A tryptophan, the largest of the amino acids, sat on one of the target's helices, in a binding site otherwise rich in leucine and methionine. The target was a STAS/SEC14 domain-containing protein from Bacillaceae, and its partner was a 63-residue minibinder. Every structure and binding verdict here was computed from a model of the interface, not measured.

Target sequence: MLTFIPSRDERTIAVEFSGAATREDAVRLEQYVRSTFGEEREFNIFARMHEVDGTTLMGLAYGMKFDAQRWSQFRKFAVVTDLKWLEAVTDLGKFLPGLEARHFSSEEEAAAWAWIKE

Starting binder: GKPLTKKEALRLAIKVGEMIKNGEDVDDVVADEEEVTEEELKVFIKDPPLMHYKLYILYYLNN

Structure prediction before any mutation:
Amino acid sequence: MLTFIPSRDERTIAVEFSGAATREDAVRLEQYVRSTFGEEREFNIFARMHEVDGTTLMGLAYGMKFDAQRWSQFRKFAVVTDLKWLEAVTDLGKFLPGLEARHFSSEEEAAAWAWIKE
Amino acid sequence: GKPLTKKEALRLAIKVGEMIKNGEDVDDVVADEEEVTEEELKVFIKDPPLMHYKLYILYYLNN
Repeated sequence: MLTFIPSRDERTIAVEFSGAATREDAVRLEQYVRSTFGEEREFNIFARMHEVDGTTLMGLAYGMKFDAQRWSQFRKFAVVTDLKWLEAVTDLGKFLPGLEARHFSSEEEAAAWAWIKE
Repeated sequence: GKPLTKKEALRLAIKVGEMIKNGEDVDDVVADEEEVTEEELKVFIKDPPLMHYKLYILYYLNN
């Protein structure tokens, strides 16, 4: 489940995630982007990631729809996690054009915010 | 709904990706338990998917 948390940057969506991704998660994220950034303004995502249990069918479908529709607006992805597999996956993000993805430990949130604001 | 199994998530990520490329409504997607073939996976990886697609694939292939 995805929960919105206070952001330290007006161009950044801050979220906390645990468990499985659902349709509602994707819908709320899309609504936030549409109302705050519209169809053209760039945004970042700061994500505090806990245990990840996968996704529901509609969570997968709507999540991929969101990514496809908003990829051109998505610039920086800060992944705050202590999970080694999630760190490794985030590092693969450097091979995706147009996106900068970095991971930070749970003790490095201040550095994550500093990097996002650069 | 309940979380997808690892096999379901990989197959459905490929199917939903195809539906999005074709302009199809993702509300029409249905669960599918068929294993992804090696050829289908090679095609999917070469087509530069969104970061979330790669995260799901690597997560389910390695766990």

That tryptophan was the target's Trp85, initially met by Tyr59 on the binder's third helix. The binder's first helix lay against target Leu57, Leu60, Ala61 and Met64. Each round made one or two swaps in the parent sequence, meaning the best binder so far.

The first round's L4F variant was a drop, predicted to bind the target worse. Leu4, in the binder's opening loop, had made a backbone hydrogen bond with target Thr55 and nestled against Thr55, Thr56, Leu57 and Leu60. With phenylalanine there, the binder could not be placed reliably. The rigid ring may have been too bulky for a space that suited leucine, and Leu4 stayed.

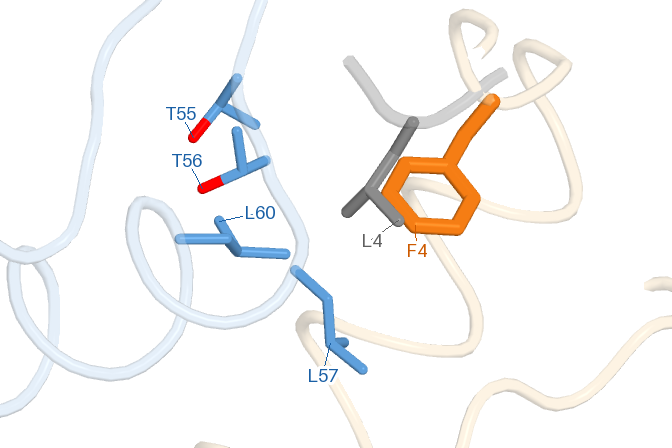
L4F is shown with the old side chain in gray, the new one in orange, and target Thr55, Thr56, Leu57 and Leu60 in blue. In every panel, a dashed line is a polar contact in that particular model; a bond that most other predictions lack is treated as absent in the text.

The binder bearing Y53I was predicted to engage the target about as tightly as the parent sequence did. On the third helix, Tyr53 had leaned on target Met64 and hydrogen-bonded to its backbone. Isoleucine kept the packing without the bond, which suggests that the bond added little. The swap was not kept.

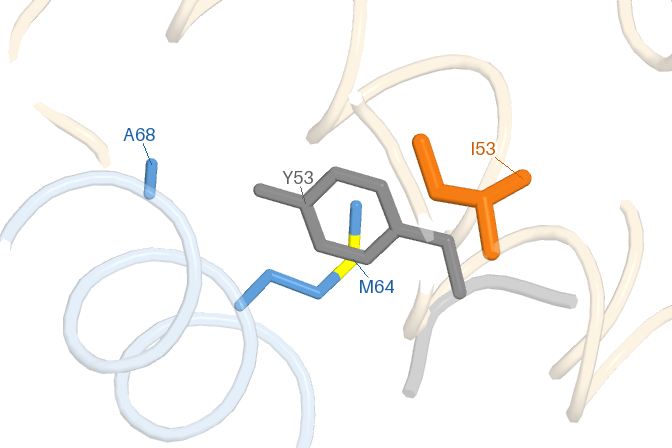
Y53I is shown beside target Met64 and Ala68.

The short version for P3I: likely much better binding. Proline in the opening loop had touched only target Ala20, whereas isoleucine reached Gly54 too, although binder Leu4 lost its contact with target Leu60. A branched hydrophobic side chain, on a backbone freed from proline's ring, may have fitted these target loops more closely. This variant became the parent sequence.

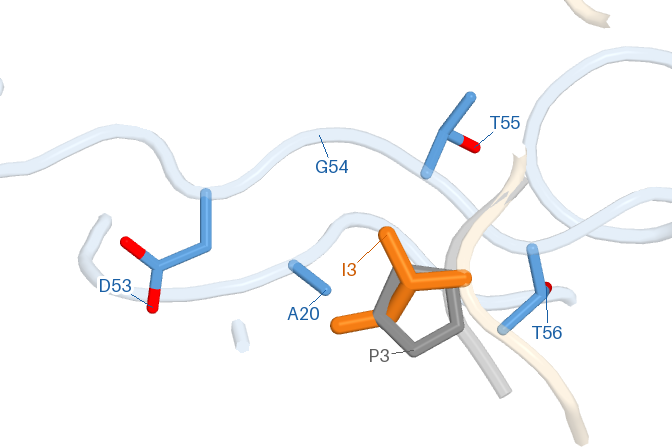
P3I is shown with target Ala20, Asp53, Gly54, Thr55 and Thr56.

Following L55I, the binder was expected to hold the target about as tightly as before. Leu55, on the third helix, had rested on target Leu92 and Leu96. Isoleucine, which branches closer to the backbone, only grazed those two, Val89 and Gly93, and binder His52 lost touch with target Leu96. The lighter packing carried no evident cost or benefit, so leucine remained.

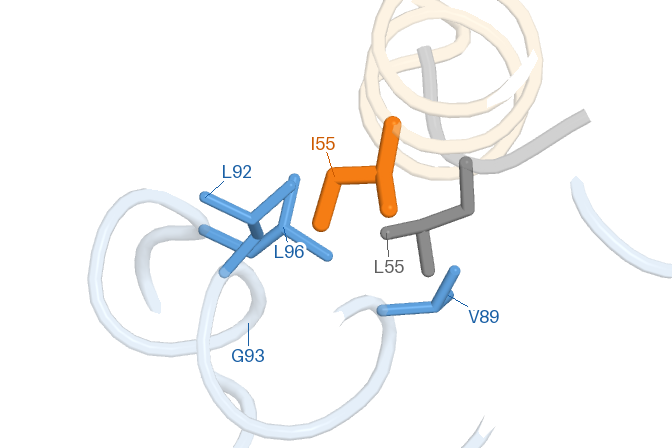
L55I is shown near target Val89, Leu92, Gly93 and Leu96.

The variant combining A13L and I20A was a drop, with far worse predicted binding. Both positions lay on the first helix, where Ala13 had met target Leu60 and Ile20 had met target Met64. No dependable bound arrangement emerged afterward. Leucine may have crowded a tight spot, or alanine may have left a gap, but the paired swaps could not separate those possibilities.

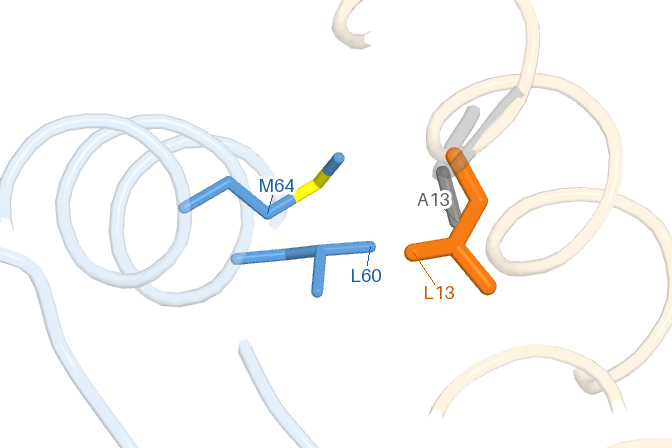
A13L is shown with target Leu60 and Met64.

The binder bearing L12M engaged the target more tightly than the parent sequence did, according to the prediction. This first-helix position lay against target Leu57 both before and after, while binder His52 lost its contact with target Leu96. Flexible methionine might have settled more comfortably on Leu57, but the contacts did not explain the gain. L12M was carried forward alongside P3I.

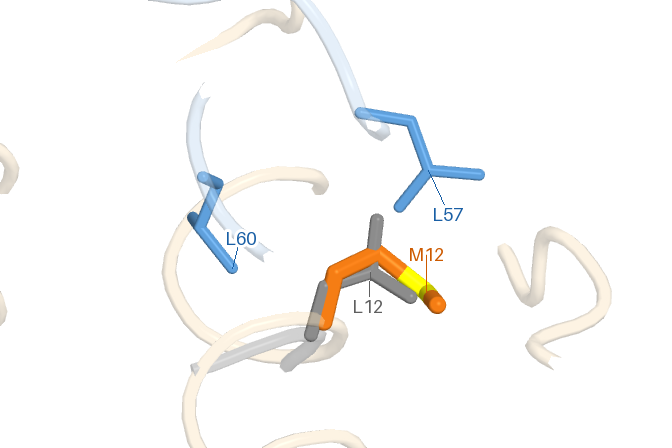
L12M is shown beside target Leu57 and Leu60.

The short version for M12T: likely no change in binding. The smaller, more polar threonine touched target Leu57 and Leu60. Elsewhere, binder Ile20 gained target Ala68 and binder Ala31 gained target Leu57, while binder Ala13 and His52 stopped packing against target Leu60 and Asp67, respectively. These trades may have balanced out, and a long side chain did not appear essential here. Met12 stayed.

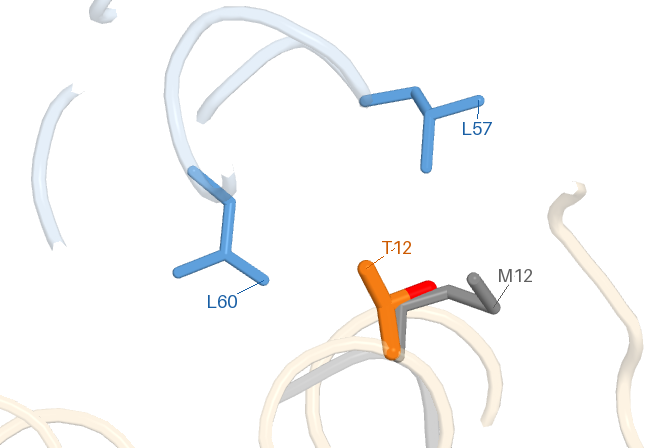
M12T is shown beside target Leu57 and Leu60.

Following Y56K, modelled binding was about as tight as the parent's. In this parent, Tyr56 on the third helix had no consistent partner on the target, and lysine found none either. The new positive charge formed no salt bridge with nearby target Asp67, which also lost its packing with binder His52. Tyrosine was retained.

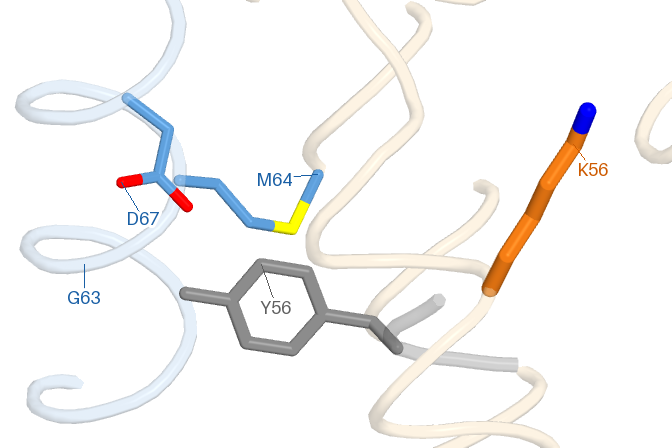
Y56K is shown near target Gly63, Met64 and Asp67.

The variant with P48F and Y60G was a keeper, predicted to bind far better. The swaps sat in loops at either end of the third helix. Pro48 had made no lasting contact, but phenylalanine settled against target Met64, whose sulfur-bearing side chain is a good partner for an aromatic ring. Tyr60 had rested on target Gly54, whereas glycine merely brushed target Trp85.

The binder also shifted on the target. Its Leu50 gained target Phe74, and its Met51 moved from target Leu96 to Leu60 and Met64. Binder Ile3 lost target Gly54, and binder His52 no longer packed against target Asp67. A new aromatic anchor and a smaller, more flexible loop residue may together have allowed the helix to reseat, but neither swap could be credited alone. Both entered the parent sequence.

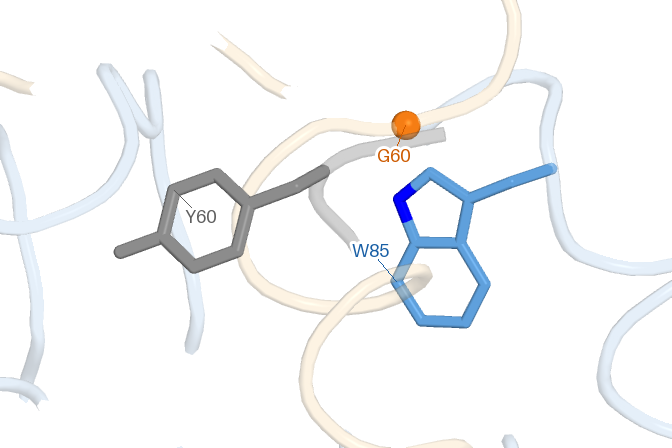
Y60G is shown near target Trp85, with the old binder laid onto the new pose.

The binder bearing L58I and G60S was predicted to engage the target about as tightly as this new parent. Leu58, on the third helix, had contacted target Phe17, Gly54 and Thr55, with a backbone hydrogen bond to Gly54. Isoleucine touched target Val52 and Gly54 without that bond, and the loop serine skimmed target Leu86 and Val89. New packing by binder Ile3, His52 and Tyr56 may have made up the difference. Neither swap was kept.

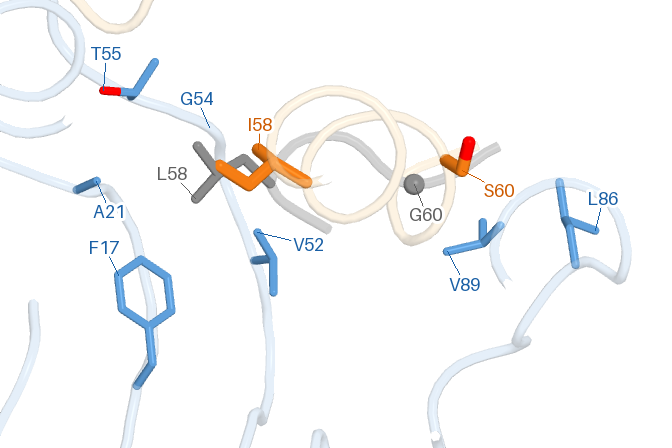
L58I and G60S are shown with target Phe17, Val52, Gly54, Thr55, Leu86 and Val89.

The short version for L61I: binding likely unchanged. In the binder's tail, leucine had lain against target Trp85, and isoleucine met target Ala88 instead. One hydrophobic contact apparently stood in for another, and the parent kept Leu61.

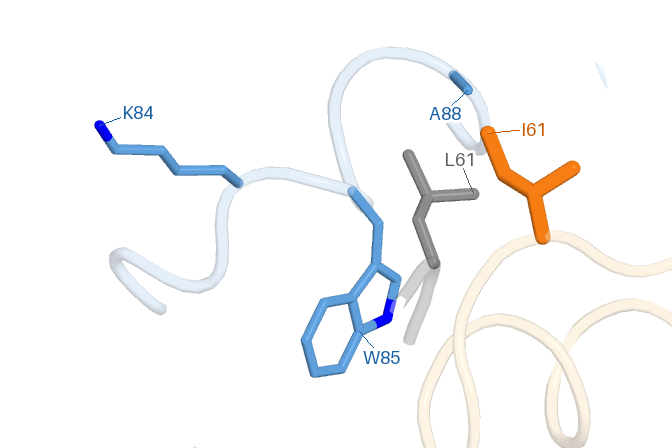
L61I is shown with target Lys84, Trp85 and Ala88.

Following N62I, the expected grip on the target stayed about the same. Neither side chain at this tail position made a stable contact, so the added hydrophobic surface presumably had nothing to cover. Binder Ile3 regained target Gly54, while binder Leu58 lost its backbone hydrogen bond to that same residue. The swap was set aside.

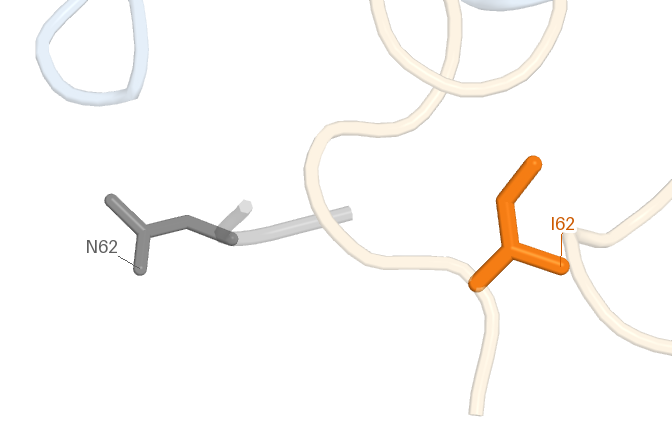
N62I is shown with the old binder laid onto the new pose and no target residue close enough to draw.

The variant with V26I and Y53A brought no gain and no loss in predicted binding. In the loop after the first helix, isoleucine kept valine's contacts with target Ala61 and Tyr62 and added Lys65. Binder Tyr53 had by now been lodged among target Phe77, Val89, Leu92, Gly93, Leu96 and Ala101, but alanine scarcely reached Leu92.

Elsewhere, binder Ile3 and Leu50 gained packing, binder Tyr56 formed a backbone hydrogen bond to target Trp85, and binder Leu58 lost part of its hold on target Gly54 and Thr55. Either the gains offset the missing ring or Tyr53 mattered less than its surroundings implied. Neither swap went forward.

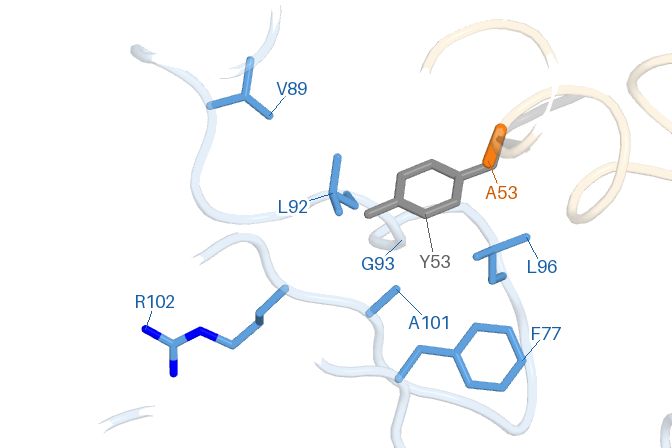
Y53A is shown among target Phe77, Val89, Leu92, Gly93, Leu96 and Ala101.

The binder bearing K54S matched the parent sequence in modelled binding. Lys54, on the third helix, had formed a salt bridge with target Asp67. Serine offered a hydrogen bond instead, and binder Val16 lost contact with target Leu60. The positive charge seemed dispensable, but with nothing gained, lysine stayed.

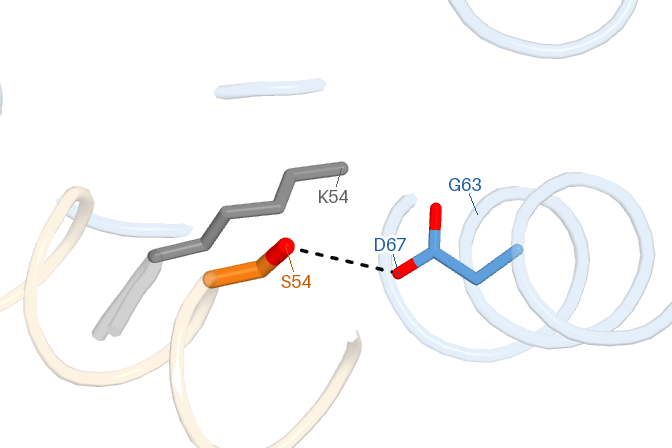
K54S is shown beside target Gly63 and Asp67.

The short version for I57V: probably no difference in binding. Ile57, also on the third helix, had reached Phe77 on a target strand. The shorter valine lay against target Leu86 and made a backbone hydrogen bond to target Trp85. That looked like an even exchange, and the parent was unchanged.

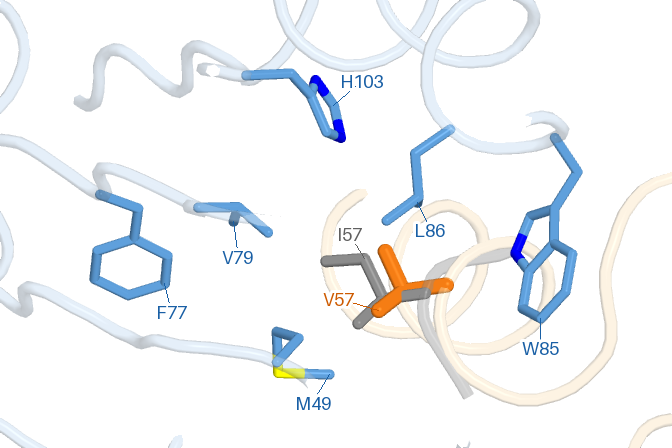
I57V is shown with target Met49, Phe77, Val79, Trp85 and Leu86.

Following K54Q and I57M, the binder was expected to bind about as tightly as the parent sequence. Glutamine gave up lysine's salt bridge and only grazed target Asp67. Methionine kept target Phe77 and extended to Met49, Val79 and Trp85, while binder Val16 lost target Leu60. Broader packing may have offset the lost polar contact, or both positions may simply have been tolerant. The pair was not adopted.

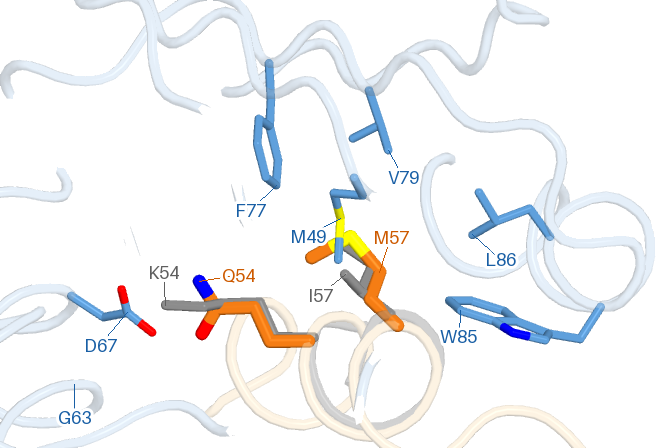
I57M and K54Q are shown with target Met49, Asp67, Phe77, Val79 and Trp85.

The best design overall carried P3I, L12M, P48F and Y60G. Its interface was modelled with confidence, and it was predicted to bind far better than the starting binder.

Final binder: GKILTKKEALRMAIKVGEMIKNGEDVDDVVADEEEVTEEELKVFIKDFPLMHYKLYILYGLNN

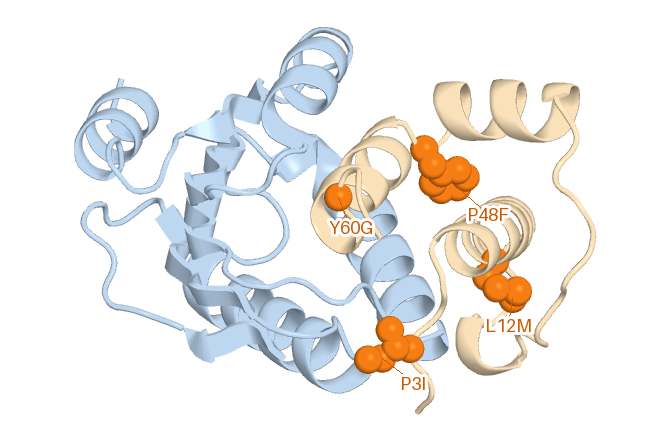
The final complex is shown with the target in pale blue, the binder in pale orange, and side chains that differ from the start as orange spheres.

For this target, the predictions favored a mostly hydrophobic binder face with carefully sized side chains. In the opening loop, that meant isoleucine at position 3, against target Ala20 and Asp53, and leucine at 4, with its backbone bonded to target Thr55. Binder Met12, Ala13, Val16 and Ile20 covered the target helix from Leu57 to Met64, with threonine about as good as methionine at 12. Phenylalanine at 48, against target Met64, was favored in combination with glycine at 60.

Binder Leu50, Tyr53, Ile57 and Leu58 covered the target's phenylalanine- and leucine-rich surface, although the last three tolerated the nonpolar replacements tried. Position 54 accepted neutral polar side chains opposite target Asp67. The predictions argued against phenylalanine at 4 and against enlarging Ala13 while trimming Ile20, and they gave no reward for extra charge or hydrophobic bulk where a side chain had no target partner.